Mutating a nanobody against a bacterial calcium-binding protein

The nanobody covered a surface of its target, a bacterial calcium-binding protein, made of strands, adjoining loops and a small piece of helix. One loop presented a phenylalanine, while the strands mixed hydrophobic side chains with polar ones, including arginines and lysines. All structures and outcomes described here came from computation, not from measurement.

Target sequence: MPQLVHTPNSQLAGLFTMMEDNLRLPFETEIFGLKVTVERIDLTEGDEIVAVCKRSGKRQKVPILDLSLPSPPPEGAEWIAAYRYWRRGLQ

Starting nanobody, numbered sequentially along its chain: EVQLVESGGGLVQPGRSLTLSCAASGFTLSGRDTGWYRQAPGKQRELVAAIVGDELNYADSVKGRFTISRDNAKNSIYLQMNSLRPEDTALYYCAAGVEEDEYLYWGQGTQVTVSS

A model of the two together, with the target as the first chain:
């Protein structure tokens, strides 16, 4: 059975899985100076890891690399740094 | 095509002023949360000023010195920066977000350097 392999998708899927398993959720941060809760992460069809953020009952998706992290950062945040490093290598 | 384009950065001496501009194309800024962030080397991108609904939010470090404004007719936002300090040195980004299921949009940034 032939297998279609998307090499960037395989590495990205691995990073996403490690982040999903290890990043402590939920955690709070701020967008535009307002508190939001990061409830989960998702992997988009555009091969980007996003944070699903909630504010006042509404949700928005923010690229995880654009998100400000709290101080101290959540447990597992090293996987966000690994993803950032991996994305720079694709450029 | 959606774009945010910043301008107005430069090299200035401490105590001087600059005005940054950000023009949006491909979408309408009116009705959206929008603002300015900045990032110095080795630091996280941090909020400078934002317009959220009817409210203005400022970082504590810039309150009283910086003013954000929006001109809906020009589809633009501005950052008036007064009494500049060396710690204001950073790449300044315009950002616009987002209703549900929309991403944040970012510009490419404009450099502000405050040095003697």
């Amino acid at each position: 059975m032939p297998q279609l392999v998307h090499t960037p998708n395989s590495q990205l899927a691995g990073l996403f899985t490690m982040m999903e398993d290890n990043l402590r959720l939920p955690f709070e941060t701020e967008i535009f100076g307002l508190k939001v809760t990061v409830e989960r992460i998702d992997l988009t069809e555009g091969d980007e890891i996003v944070a699903v953020c909630k504010r006042s009952g509404k949700r928005q998706k923010v690229p995880i690399l654009d998100l400000s992290l709290p101080s101290p950062p959540p447990e597992g945040a090293e996987w966000i740094a690994a993803y950032r490093y991996w994305r720079r290598g694709l450029q | 095509e959606v774009q945010l384009v910043e301008s107005g950065g430069g090299l200035v001496q401490p105590g001087r002023s600059l005005t940054l501009s950000c023009a949006a194309s491909g979408f309408t800024l009116s009705g959206r949360d929008t603002g300015w962030y900045r990032q110095a080397p080795g630091k996280q991108r941090e909020l400078v000023a934002a317009i959220v609904g009817d409210e203005l939010n400022y970082a504590d470090s810039v309150k009283g010195r910086f003013t954000i404004s929006r001109d809906n007719a020009k589809n633009s936002i501005y950052l008036q920066m007064n009494s500049l300090r060396p710690e204001d040195t950073a790449l300044y980004y315009c950002a616009a977000g987002v209703e549900e299921d929309e991403y944040l949009y970012w510009g490419q940034g404009t450099q502000v350097t405050v040095s003697s």

In the starting model, which served as the first baseline, nanobody residues Asp33, Tyr37, Leu47, Ala50, Val52, Ala95 and Leu104 surrounded target Phe32. The nanobody's Tyr103 and Trp106 reached a second patch, at target Lys61, Pro63 and Asp66. Each mutant of the nanobody was compared with the baseline, the best design up to that point.

1. L104V shortened a CDR3 leucine that lay against target Phe32 and Val62. Predicted binding hardly changed, and the baseline was kept. Valine reached both partners, which suggested that a smaller branched side chain could do the same job.

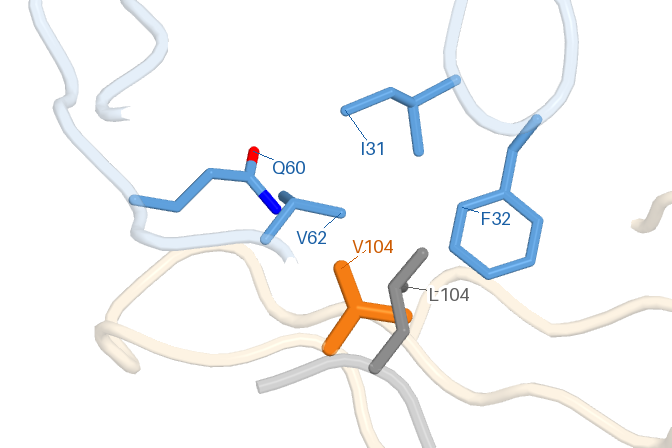
L104V is shown with the old side chain in gray, the new one in orange and target Ile31, Phe32, Gln60 and Val62 in blue. The close-ups each come from a single predicted structure, whose polar contacts are dashed; the text follows the consensus of the predictions, so the two can differ.

2. V52W placed tryptophan in CDR2, where valine had touched target Phe32 and Leu34. The calculation strongly disfavored this mutant. No reliable binding arrangement emerged, perhaps because the indole ring was too large for the space.

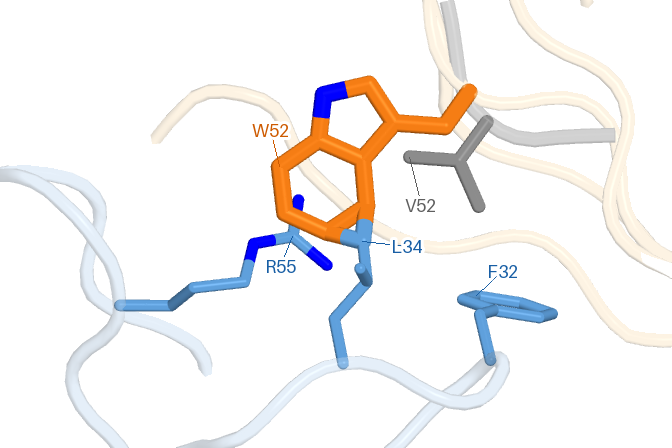
V52W is shown with target Phe32, Leu34 and Arg55.

3. Y103T removed a CDR3 ring that rested on target Lys61 and Pro63. The mutant performed about equally in silico and was not retained. Threonine touched only Pro63, while nanobody Asp101 gained a salt bridge to target Arg59 that may have offset the lost packing.

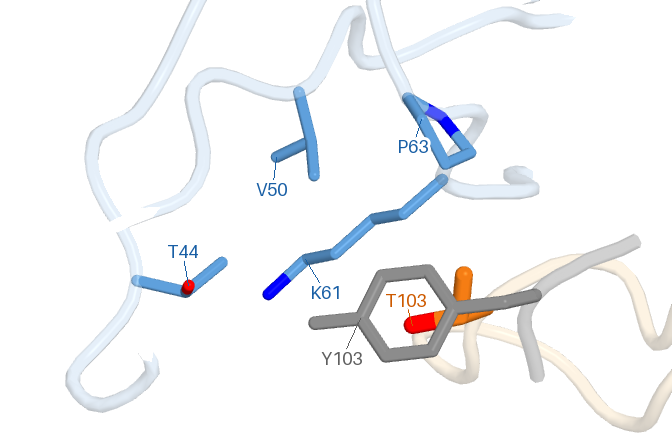
Y103T is shown with target Thr44, Val50, Lys61 and Pro63.

4. G97R added a long, positive side chain at a CDR3 glycine that had no consistent target contact. The mutation was predicted to diminish binding. The complex could not be modelled with confidence, but repulsion from the target's arginines and lysines was a plausible cause.

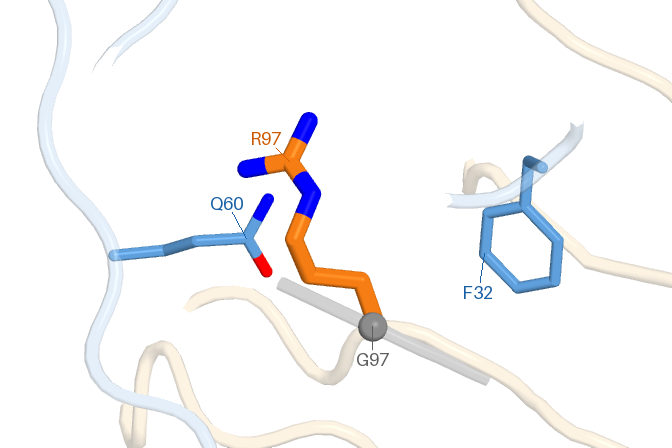
G97R is shown with target Phe32 and Gln60.

5. V98N put a polar amide in place of a CDR3 valine that lacked a steady partner. The modelled interaction stayed about as strong, leaving the baseline in place. The backbones of nanobody Asn98 and Asp101 formed hydrogen bonds to target Gln60, and nanobody Arg45 and Glu99 met target Asp66 and Lys58, respectively. Losses apparently balanced these gains: nanobody Val52 and Leu104 left target Phe32, and Trp106 lost its hydrogen bond to target Asp66.

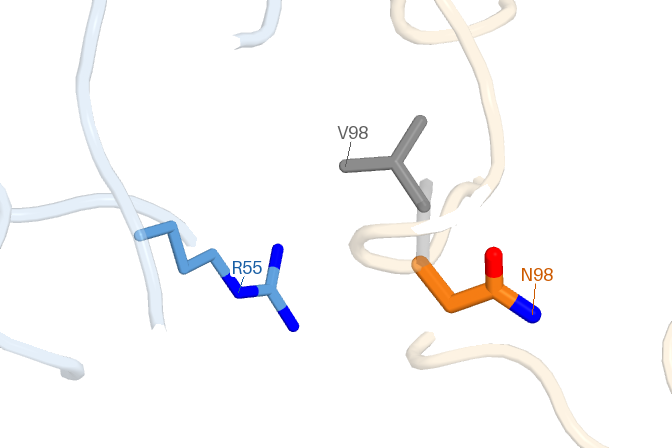
V98N is shown with target Arg55, with the old binder laid onto the new pose.

6. E102A removed a CDR3 carboxylate at a position that only grazed target Gln60 and Lys61. The calculation showed no real preference, so glutamate stayed. Alanine brushed the same residues, implying that the charge contributed little in this baseline.

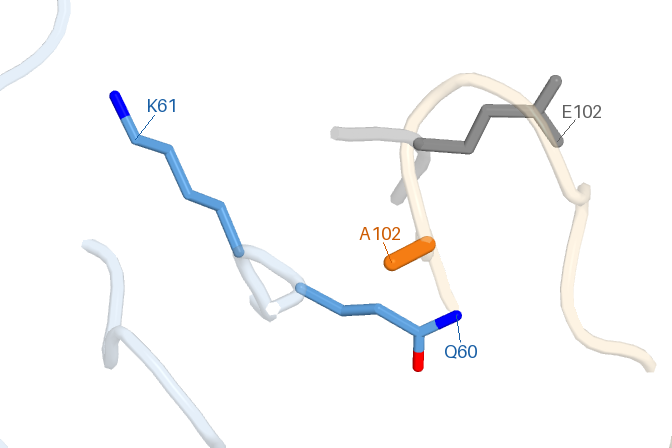
E102A is shown with target Gln60 and Lys61.

7. A95I enlarged a CDR3 alanine that adjoined target Phe32. Predicted binding was similar, and the mutation was set aside. Isoleucine also contacted Phe32, so the site seemed to accept extra hydrophobic bulk without profiting from it.

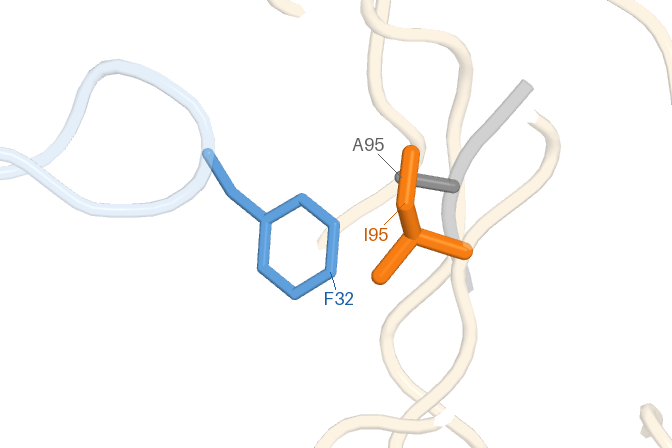
A95I is shown with target Phe32.

8. T34M lengthened a CDR1 residue in marginal contact with target Phe32. The mutant roughly matched the baseline in silico and did not replace it. Methionine remained just as peripheral, probably because its added length was not directed at the target.

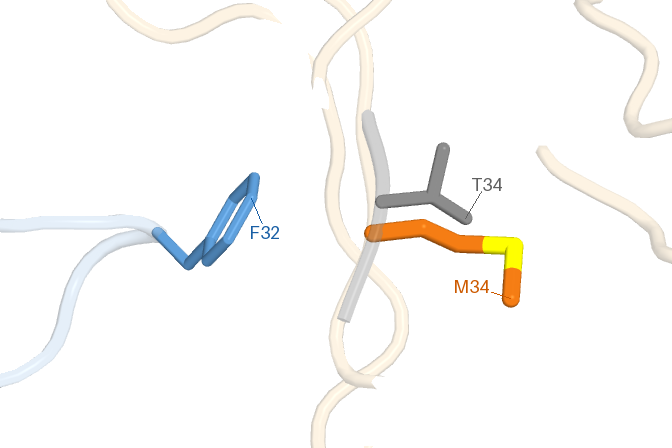
T34M is shown with target Phe32.

9. G35L introduced a branched side chain at a CDR1 glycine that lightly touched target Phe32. The mutant was predicted to bind far more weakly. It had no dependable placement on the target, and leucine may have filled space that Phe32 needed.

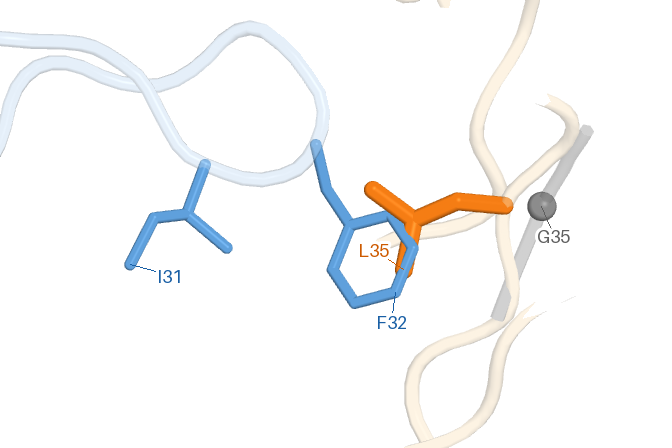
G35L is shown with target Ile31 and Phe32, with the mutant laid onto the earlier design's pose.

10. L104A cut the leucine that contacted target Phe32 and Val62 back to a methyl side chain. This mutant underperformed in silico, and its binding geometry was uncertain. Unlike valine, alanine was probably too short to span the two hydrophobic partners.

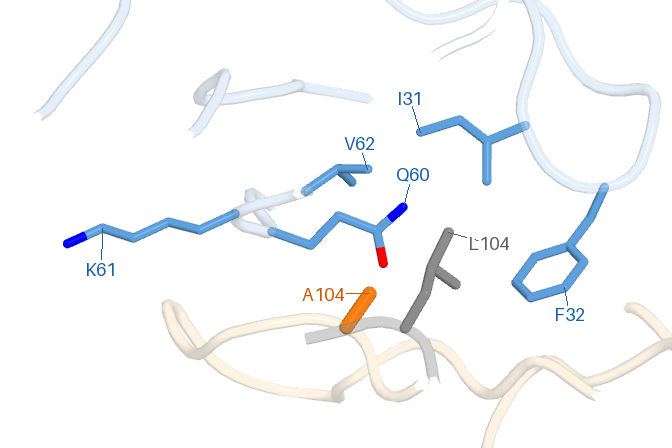
L104A is shown with target Ile31, Phe32, Gln60, Lys61 and Val62.

11. G35R substituted arginine for the glycine at the edge of target Phe32. The modelled interaction became much weaker, with no convincing complex. Because a hydrophobic and a charged replacement had both fared badly, bulk was the likeliest shared cause.

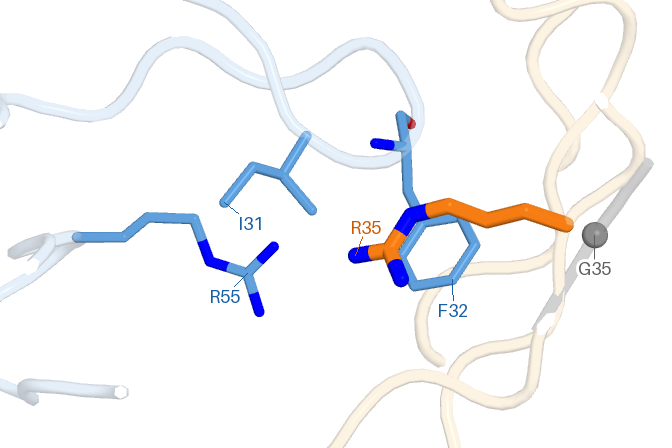
G35R is shown with target Ile31, Phe32 and Arg55, with the mutant laid onto the earlier design's pose.

12. Y103F took the hydroxyl from the tyrosine lying on target Lys61 and Pro63. Computed binding was essentially unchanged, and tyrosine was kept. Phenylalanine contacted target Thr44 and Lys61, suggesting, as threonine had, that this position allowed several comparable packing arrangements.

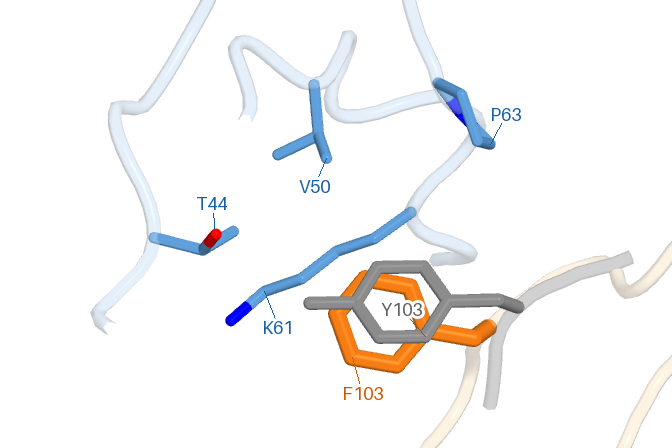
Y103F is shown with target Thr44, Val50, Lys61 and Pro63.

13. D33A truncated the CDR1 aspartate that flanked target Phe32 and formed a salt bridge with target Arg55. The mutation was predicted to diminish binding sharply. No trustworthy structure resulted, but alanine could not pair with arginine, and that pairing may have anchored CDR1.

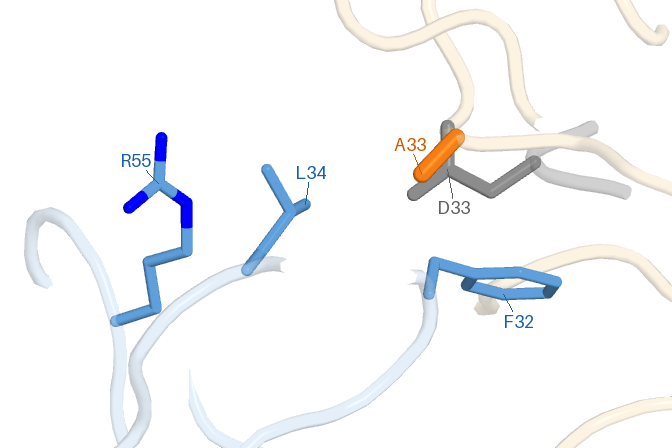
D33A is shown with target Phe32, Leu34 and Arg55.

14. G97Y added an aromatic side chain at the CDR3 glycine that had no consistent target contact. The calculation strongly favored this mutant, which became the baseline. Tyr97 lay against target Gln60 and hydrogen-bonded to the backbone of target Arg59. Elsewhere, nanobody Glu99 gained a salt bridge to target Lys58, and nanobody Arg45 met target Asp66, which lost its hydrogen bond to nanobody Trp106. Tyrosine probably suited this basic strand because it supplied packing and a hydrogen bond without arginine's positive charge.

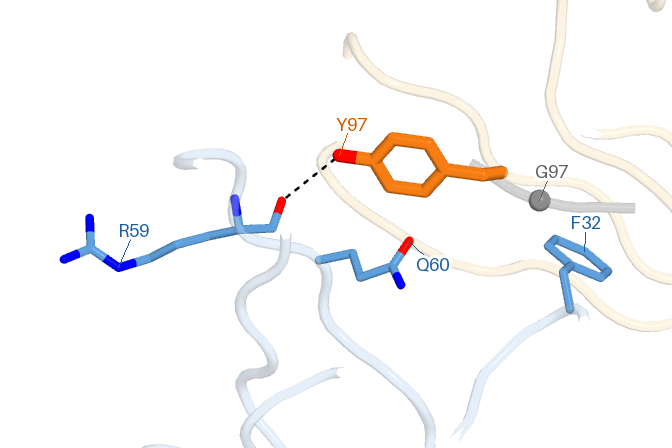
G97Y is shown with target Phe32, Arg59 and Gln60.

15. L104V was made in the baseline carrying Tyr97, where the leucine touched target Phe32 and Val62 and shared a backbone hydrogen bond with target Lys61. The mutant was predicted to bind more tightly and became the baseline, carrying both mutations forward. Valine preserved all those interactions, while nanobody Glu102 settled against target Arg59 and nanobody Val52 parted from target Phe32. Since the same mutation had earlier been neutral, the shorter side chain may have better fitted CDR3 as arranged around Tyr97.

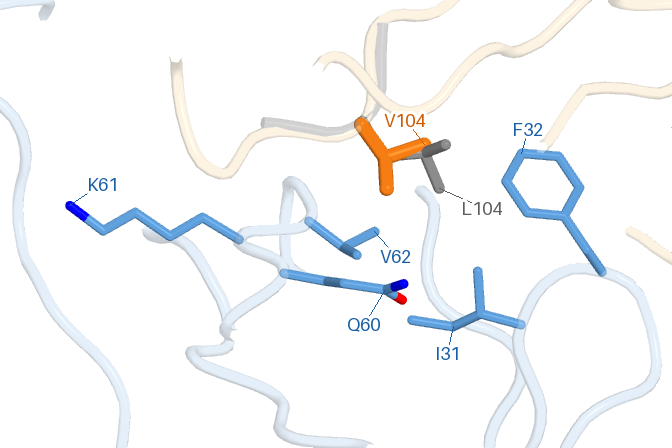
L104V is shown with target Ile31, Phe32, Gln60, Lys61 and Val62.

16. N57H replaced a CDR2 asparagine that hydrogen-bonded to the backbone of target Phe32. The modelled interaction held roughly level, and the baseline stood. Histidine only skimmed target Phe32 and Leu34, and nanobody Trp106 lost contact with target Pro63. The contacts did not explain why these losses cost so little.

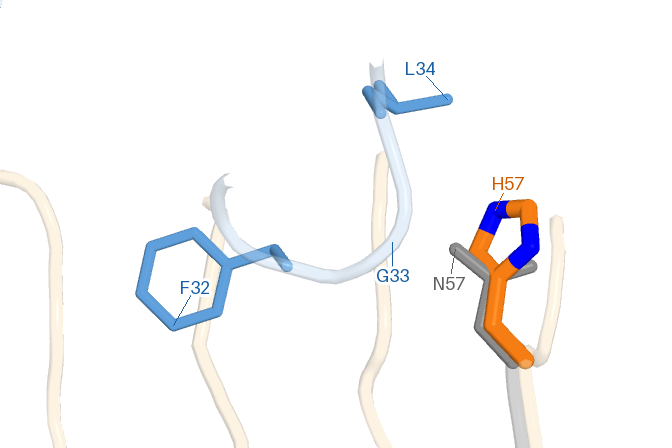
N57H is shown with target Phe32, Gly33 and Leu34.

17. D33M put an uncharged, flexible side chain in place of the aspartate that touched target Phe32 and paired with target Arg55. The mutant underperformed in silico by a wide margin. Methionine kept the Phe32 contact but not the salt bridge, which, together with the alanine result, pointed to charge as the important property.

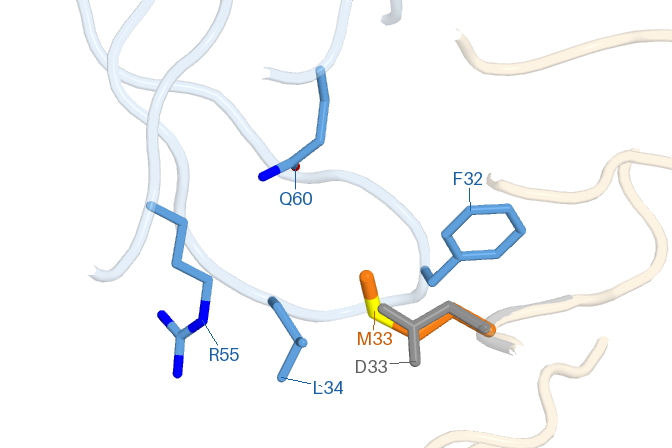
D33M is shown with target Phe32, Leu34, Arg55 and Gln60.

The best design overall combined G97Y and L104V. It had a confidently modelled interface and was predicted to bind far more tightly than the starting nanobody.

Final sequence: EVQLVESGGGLVQPGRSLTLSCAASGFTLSGRDTGWYRQAPGKQRELVAAIVGDELNYADSVKGRFTISRDNAKNSIYLQMNSLRPEDTALYYCAAYVEEDEYVYWGQGTQVTVSS

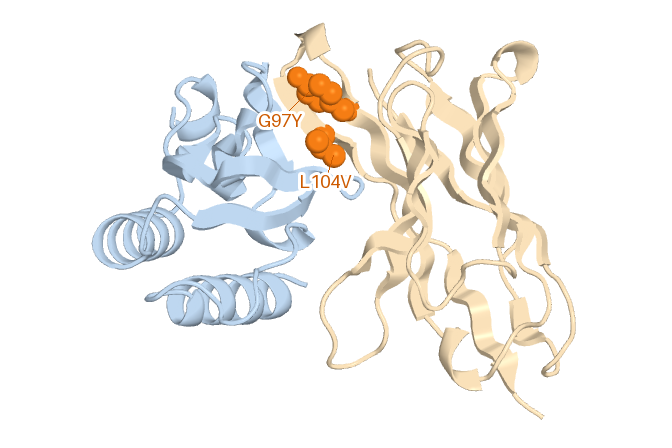
The whole final complex is shown with the target in pale blue, the binder in pale orange and the side chains that differ from the start as orange spheres.

Taken together, the predictions favored a binder that enclosed target Phe32 without crowding it. In the final model, nanobody Asp33, Tyr37, Leu47, Ala50, Ala95 and Val104 lined that pocket, with the negative charge of Asp33 paired to target Arg55. The calculations also favored a CDR3 lying along the target strand from Arg59 to Pro63, with tyrosine at position 97 and a medium-sized hydrophobic residue at 104, preferably valine once Tyr97 was present. Nanobody Glu102 added a salt bridge to target Arg59, and framework Gln44, Arg45 and Trp106 extended the interface toward target Asp66 and Leu69, although these framework positions were never mutated.

Nanobody positions 34, 57, 95, 98, 102 and 103 tolerated the replacements tried, without predicted gain. The changes to avoid, according to the calculations, were removing the charge at 33, adding bulk at Gly35, and placing tryptophan at 52, arginine at 97 or alanine at 104.